# Refining a minibinder against a bacterial ferredoxin

The starting design was a 92-residue minibinder docked against a bacterial ferredoxin, an iron-sulfur electron carrier.

Target sequence: MAKVKGDIVIDIEKCKGCEVCIAACPNSVIAMSKKVNGKGYHYSEKVNDECIGCANCAIVCPDGVITVYKVKI

Starting binder: GKPISLKELRKALMEVLQPIQELIDEMQEEGEMKITPESVFNTKENAKAAKKAYKKLLRVLKKLKKSGNKKQVRAIKRLIRRYARIIKKYDN

Structure prediction before any mutation:
Amino acid sequence: MAKVKGDIVIDIEKCKGCEVCIAACPNSVIAMSKKVNGKGYHYSEKVNDECIGCANCAIVCPDGVITVYKVKI
Amino acid sequence: GKPISLKELRKALMEVLQPIQELIDEMQEEGEMKITPESVFNTKENAKAAKKAYKKLLRVLKKLKKSGNKKQVRAIKRLIRRYARIIKKYDN
Repeated sequence: MAKVKGDIVIDIEKCKGCEVCIAACPNSVIAMSKKVNGKGYHYSEKVNDECIGCANCAIVCPDGVITVYKVKI
Repeated sequence: GKPISLKELRKALMEVLQPIQELIDEMQEEGEMKITPESVFNTKENAKAAKKAYKKLLRVLKKLKKSGNKKQVRAIKRLIRRYARIIKKYDN
């Protein structure tokens, strides 16, 4: 059985704070920031290293601001 | 009605996500894989999964409208429009 490791990159300036990606993440990698971006939205941010690269967050992001990287290890 | 909790939203979204996850697992290769909807739905055959996701998102939207959470409704409407654009690209 192959192990996987993932990572995400979030374009915080384009995030509108809808929280859908937070709902979709199985490992609570994403949380809402207490800060706001340049447009006044609280944005999503990575808060741990437990990403497995499932890409749920990218698939459900309405604004297309999340890229997922997945590596078989 | 009351806003849907994140847990209830997750449950609804998992129905949308499961067939897409199966597709992503099938695509897995050696080395690093970059995943976006555009990279997943990049063939006519793979884009059929986007049609299934679109139909399931319509059901999620109907549920959210009953709950009255306007922020979630707007977000899912935007997501539905994103999937409609993907489907249109491969519909001809």

All structures and effects on binding here were computed predictions, plausible but unmeasured.

The binder's first helix lay across target Val20, Ala23, Asn56 and Ile59. A short strand paired with the backbone of target Val68 and Lys70, and the third helix covered the target loops around Cys18 and Pro62.

Each step made swaps in the reference, the best design so far. Residues belong to the binder unless labelled as the target's.

## Step 1: p.Gln21Val, p.Lys34Arg, p.Arg78Met, p.Tyr83Trp

Gln21 hydrogen-bonded to target Cys54 and Asn56, and Tyr83 to the backbone of target Ile59. Lys34 lay against target Thr67 and Tyr69, while Arg78 formed a salt bridge with target Asp63.

The variant scored below the reference. Arg34 preserved the packing, but those hydrogen bonds and the salt bridge disappeared, suggesting that nonpolar contact compensated poorly.

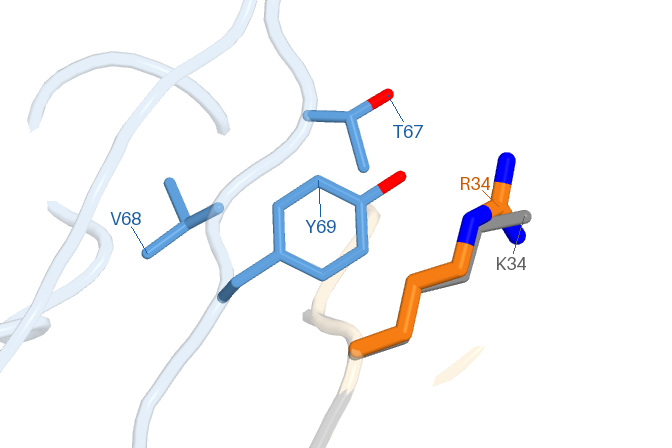
The p.Lys34Arg swap beside target Thr67, Val68 and Tyr69, with the old side chain gray, the new orange and target residues blue. Throughout, dashed lines are the polar contacts of just the one model drawn; the description keeps to bonds found in a majority of the models.

## Step 2: p.Gln28Glu, p.Tyr83Thr

Gln28 rested on target Lys70 and Lys72, and Tyr83 bonded to target Ile59. Replacing both was predicted to be neutral, so the reference stayed. Neither new residue held a contact, hinting that the original interactions were dispensable.

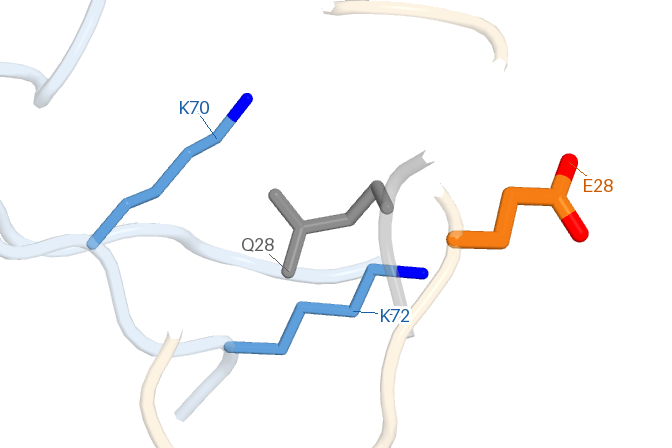
The p.Gln28Glu swap with target Lys70 and Lys72.

## Step 3: p.Leu13Ile, p.Met14Phe, p.Gln21Thr, p.Lys71Glu

Leu13 touched target Val20, Met14 grazed target Ala24 and Asn56, and Gln21 bridged target Cys54 and Asn56. Lys71 bonded to the target's Gly17 backbone and Glu19 carboxylate.

These swaps were predicted to weaken binding. Ile13 added target Ala24 and Thr21 kept only target Asn56, while Phe14 and Glu71 had no stable partner. Reversing the charge beside target Glu19 plausibly contributed.

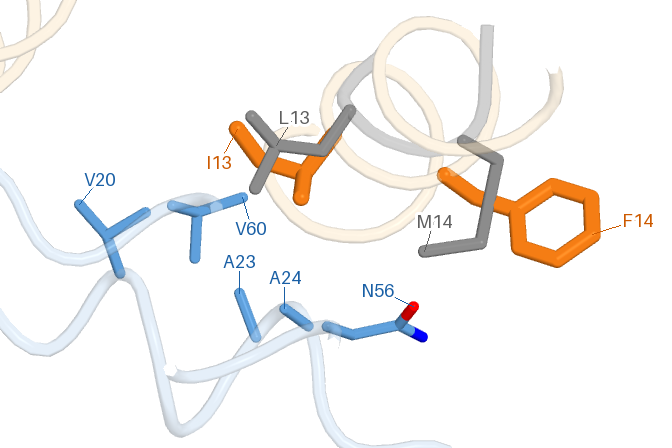
The p.Leu13Ile and p.Met14Phe swaps near target Val20, Ala24 and Asn56.

## Step 4: p.Gln21Leu, p.Gln28Trp, p.Thr36Glu, p.Lys71Tyr

Gln21 and Lys71 made the polar contacts just described, Gln28 met target Lys70 and Lys72, and Thr36 brushed target Thr67.

The result was inferior by the score. Trp28 spread over target Val68 to Lys70 and bonded to the backbone of target Gly53, but Leu21 merely touched target Ile59 and Tyr71 disengaged. The lost polar bonds may have outweighed the new packing.

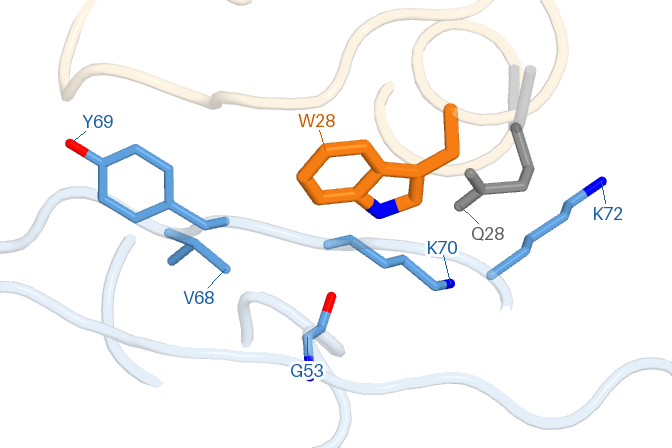
The p.Gln28Trp swap among target Gly53, Val68, Tyr69 and Lys70.

## Step 5: p.Arg10Ala, p.Gln21Tyr, p.Pro37Val, p.Tyr83Leu

Arg10 hydrogen-bonded to the target backbone at Ala23 and Cys25, as Gln21 did at target Cys54 and Tyr83 at target Ile59. Pro37 sat on target Ala58 and Ile59.

The combination was predicted to be deleterious. Tyr21 still bonded to target Asn56, but those backbone bonds vanished and Val37 packed only loosely. Any of these losses could have mattered.

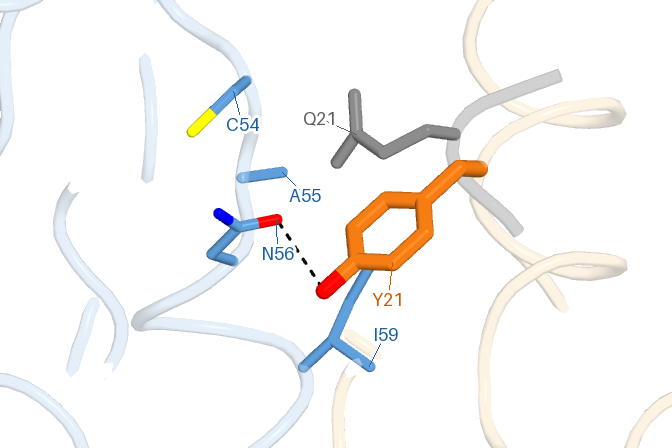
The p.Gln21Tyr swap beside target Cys54, Asn56 and Ile59.

## Step 6: p.Tyr83Phe

This swap removed only the hydroxyl of Tyr83, the residue bonded to the backbone of target Ile59. It was predicted to boost binding and entered the reference.

Phe83 just skimmed target Ile59, while Leu13 and Met14 gained contact with target Ala24. The swap alone earned the credit, though the contacts left the reason unclear. A modelled hydrogen bond is not always worth keeping.

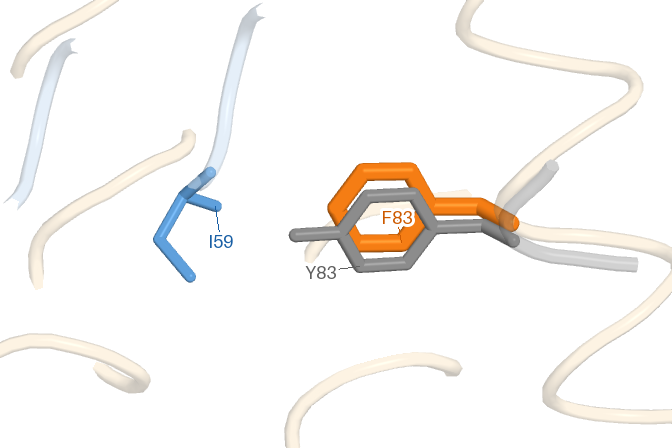
The p.Tyr83Phe swap next to target Ile59.

## Step 7: p.Thr36Lys, p.Pro37Phe, p.Gln72Phe, p.Arg82Thr

Thr36 touched target Thr67, Pro37 covered target Ala58 and Ile59, and Arg82 bonded to the backbone of target Cys61. Gln72 had no lasting partner.

The variant scored below the new reference. Phe72 reached target Glu19, but Lys36 loosened, Phe37 lost target Ala58, and Thr82, probably too short, made no hydrogen bond.

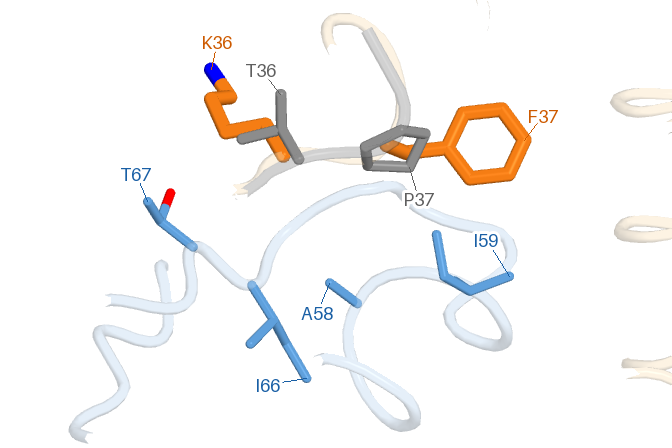
The p.Pro37Phe and p.Thr36Lys swaps with target Ala58, Ile59, Ile66 and Thr67.

## Step 8: p.Arg10Ala, p.Ile20Lys, p.Ala75Leu, p.Arg78Phe

Arg10 bonded to target Ala23, Ile20 leaned on target Ile59, Ala75 fitted against target Cys18, and Arg78 paired with target Asp63.

The swaps were predicted to diminish binding greatly. The binder could not be placed reliably, so its new contacts were unknown. Charge at a hydrophobic contact and crowding at position 75 were possible causes.

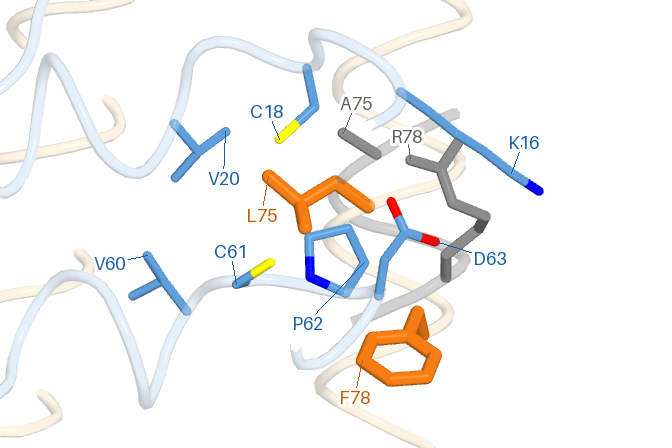
The p.Arg78Phe and p.Ala75Leu swaps near target Cys18, Pro62 and Asp63.

## Step 9: p.Arg10Ile, p.Lys34His

Arg10 held the backbone of target Ala23, and Lys34 lay over target Thr67 and Tyr69. This pair was inferior by the score.

His34 kept its neighbours. Ile10 touched target Val20, Ala23 and Ala24, but Leu9 and Leu13 lost that patch, so it apparently gave up a hydrogen bond just to redistribute packing.

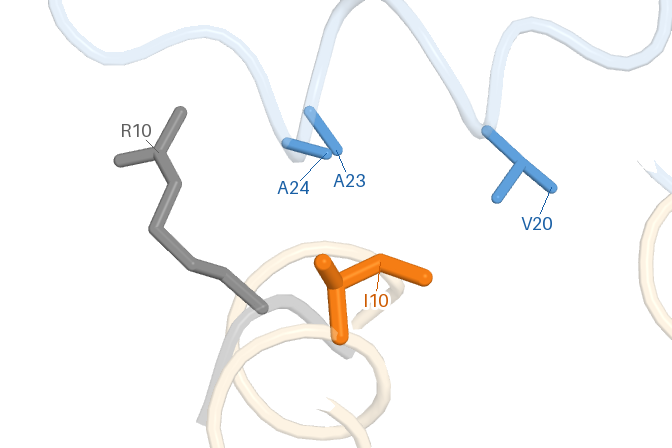
The p.Arg10Ile swap by target Val20, Ala23 and Ala24, with the old binder overlaid on the new pose.

## Step 10: p.Ile20Tyr, p.Arg82Thr

Ile20 contacted target Ile59, and Arg82 bonded to target Cys61. The variant scored far below the reference.

Tyr20 reached target Ala55 as well as Ile59, but Thr82 detached, the binder shifted, and Met33 lost its backbone bond to target Lys70. The larger ring may have levered the strands apart.

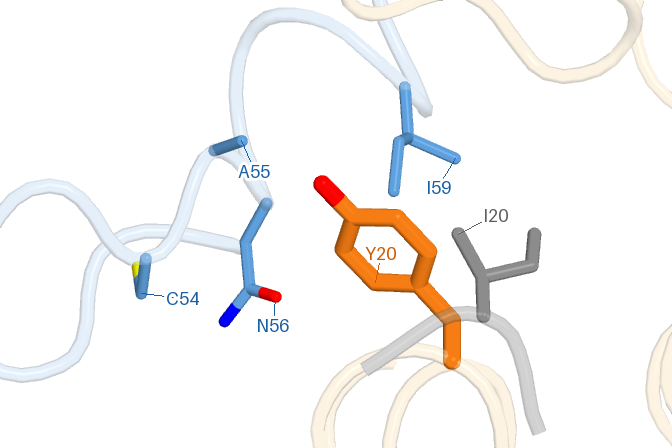
The p.Ile20Tyr swap beside target Ala55 and Ile59.

## Step 11: p.Gln28Phe, p.Gln72His

Gln28 now hydrogen-bonded to target Lys70 and touched target Lys72, whereas Gln72 remained unengaged. The swaps were predicted to strengthen binding, and both were carried forward.

Phe28 nestled against target Val4, Lys70, Val71 and Lys72, and Glu30 gained a salt bridge to target Lys72. His72 only grazed target Cys18 and Glu19. Valines and the hydrocarbon stems of lysines suit an aromatic ring, making Phe28 the likelier contributor, although it was never tested alone.

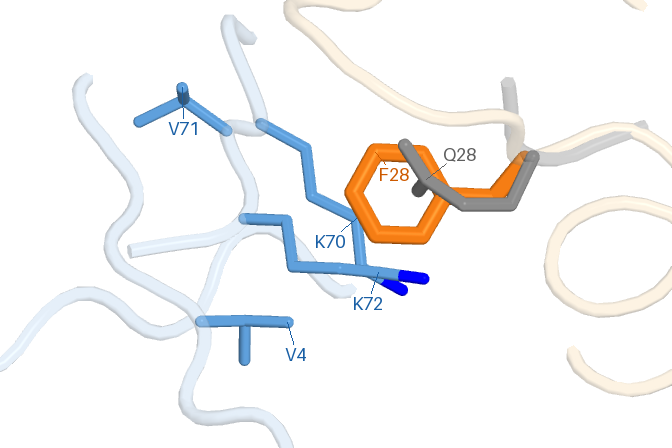
The p.Gln28Phe swap among target Val4, Lys70, Val71 and Lys72.

## Step 12: p.Met33Pro

Met33 paired backbone to backbone with target Lys70. Proline here was predicted to be deleterious.

The bond disappeared, and Phe28 lost target Val4 and Val71. Proline lacks an amide hydrogen and restricts the backbone, which probably disrupted strand pairing.

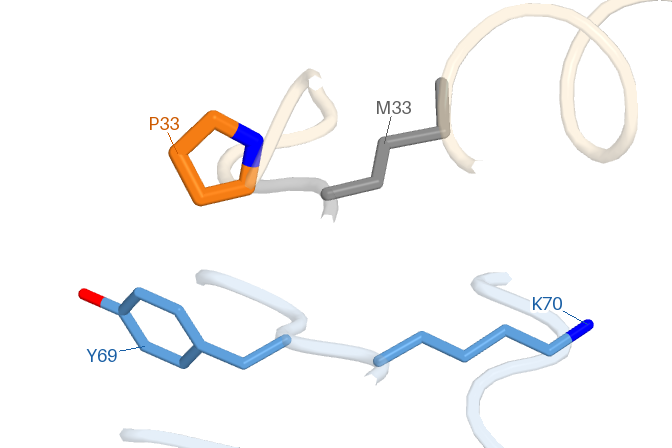
The p.Met33Pro swap with target Tyr69 and Lys70.

## Step 13: p.Glu29Lys, p.Glu32Pro, p.Lys34Glu, p.Lys62Arg

Glu32 touched target Val71 and Lys34 touched target Thr67 and Tyr69, while Glu29 and Lys62 had no regular target partners. The variant was superior by the score and became the reference.

The new residues kept the same contacts, leaving the gain unexplained. Perhaps proline, here in the loop just before the strand, steadied the backbone without blocking pairing.

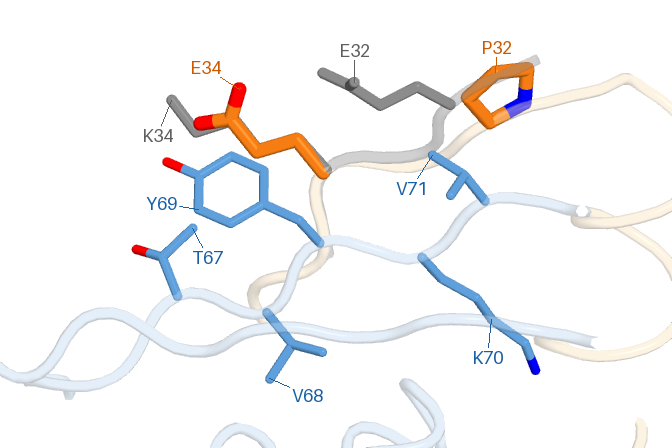
The p.Lys34Glu and p.Glu32Pro swaps along target Thr67 to Val71.

## Step 14: p.Glu8Asp, p.Ala12Leu

Glu8 and Ala12, both in the first helix, did not engage the target. Swapping them was predicted to be neutral, and neither swap was kept. Their replacements also found no partner, which likely explained the result.

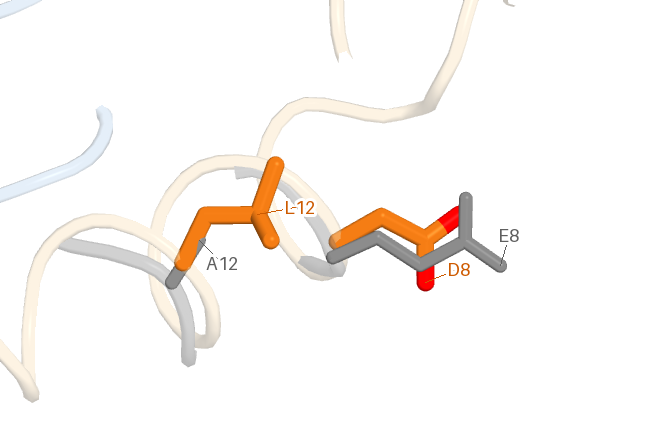
The p.Glu8Asp and p.Ala12Leu swaps, with no target residue near enough to draw.

## Step 15: p.Lys2Pro, p.Ala12Leu, p.Gln18Lys, p.Asp25Glu

Of these residues, only Asp25 consistently met the target, through a salt bridge to its Lys70. The set was predicted to be beneficial and joined the reference.

Glu25 kept that bridge, and the others stayed out of contact. Its longer reach may have improved the geometry, but effects on the binder's own fold were also possible.

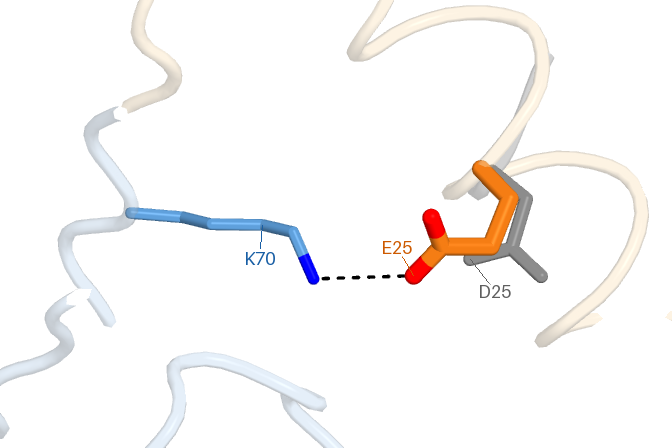
The p.Asp25Glu swap facing target Lys70.

## Step 16: p.Met33Lys, p.Arg82Thr

Met33 and Arg82 bonded to the target backbone at Lys70 and Cys61, respectively. Replacing them was predicted to weaken binding.

Lys33 maintained strand pairing, whereas Thr82 lost its bond and Pro37 left target Ile59. Every variant carrying Thr82 had fared poorly, implicating that swap without isolating it.

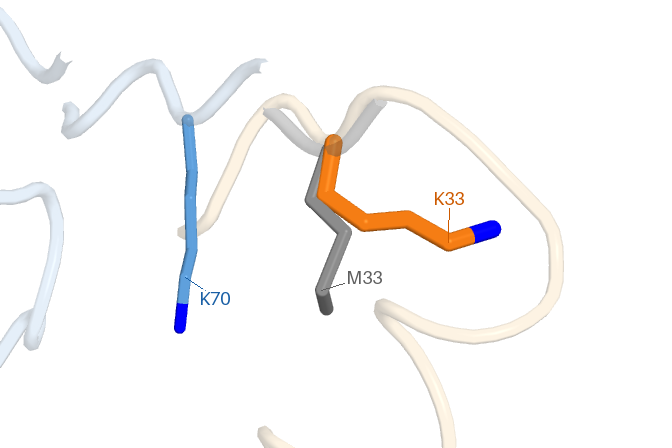
The p.Met33Lys swap beside target Lys70.

## Step 17: p.Glu8Asp, p.Thr43Asn

Neither Glu8 nor the loop residue Thr43 had a persistent target contact. The variant scored about level with the reference and was set aside. Asp8 and Asn43 likewise made none, presumably leaving the interface undisturbed.

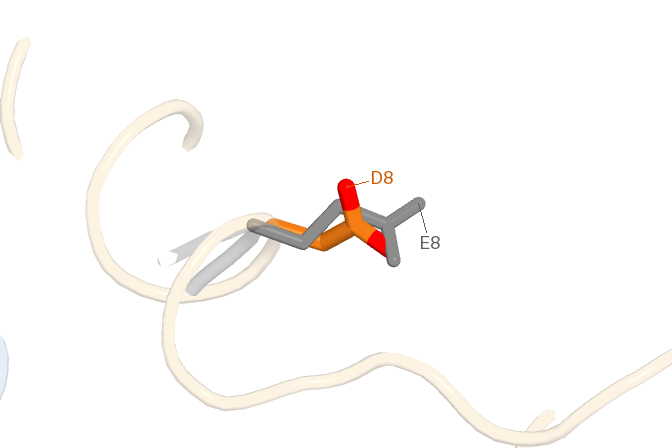
The p.Glu8Asp swap, with no target residue within drawing range.

## The final design and what the target wants

The best design came from step 15 and scored far above the start. It carried p.Lys2Pro, p.Ala12Leu, p.Gln18Lys, p.Asp25Glu, p.Gln28Phe, p.Glu29Lys, p.Glu32Pro, p.Lys34Glu, p.Lys62Arg, p.Gln72His and p.Tyr83Phe, and its interface was predicted with confidence.

Final binder: GPPISLKELRKLLMEVLKPIQELIEEMFKEGPMEITPESVFNTKENAKAAKKAYKKLLRVLRKLKKSGNKKHVRAIKRLIRRFARIIKKYDN

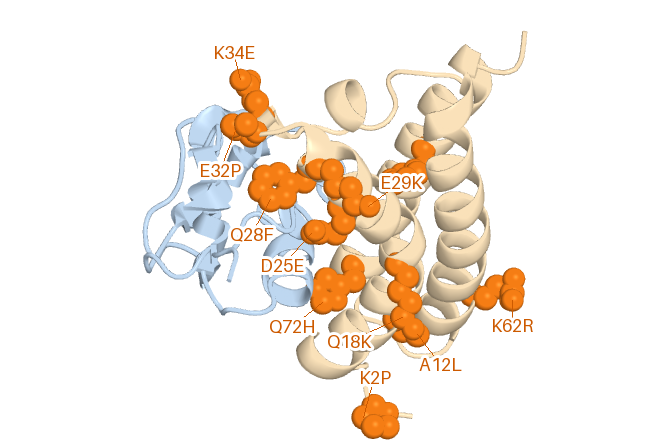
The final complex, with the target pale blue, the binder pale orange and side chains that differ from the start as orange spheres.

The predictions favored an aliphatic centre, with Leu17, Ile20, Pro37 and Leu79 covering the target surface around Ile59 and Val60, and small Ala75 against target Cys18. Beside it, they favored intact backbone pairing from positions 33 and 35 to target Lys70 and Val68, an acid at 25 for target Lys70, and phenylalanine at 28. Phenylalanine also outscored tyrosine at 83.

Around that centre, the preferred designs retained long polar side chains: Arg10 and Arg82 for the target backbone, Gln21 near target Asn56, and Lys71 and Arg78 for target Glu19 and Asp63.

The predictions argued against replacing those polar residues, placing proline at 33, or putting charge or a bulky ring at 20. Only p.Tyr83Phe and p.Met33Pro were tested singly, so the other preferences remain inferences from combined swaps and modelled contacts.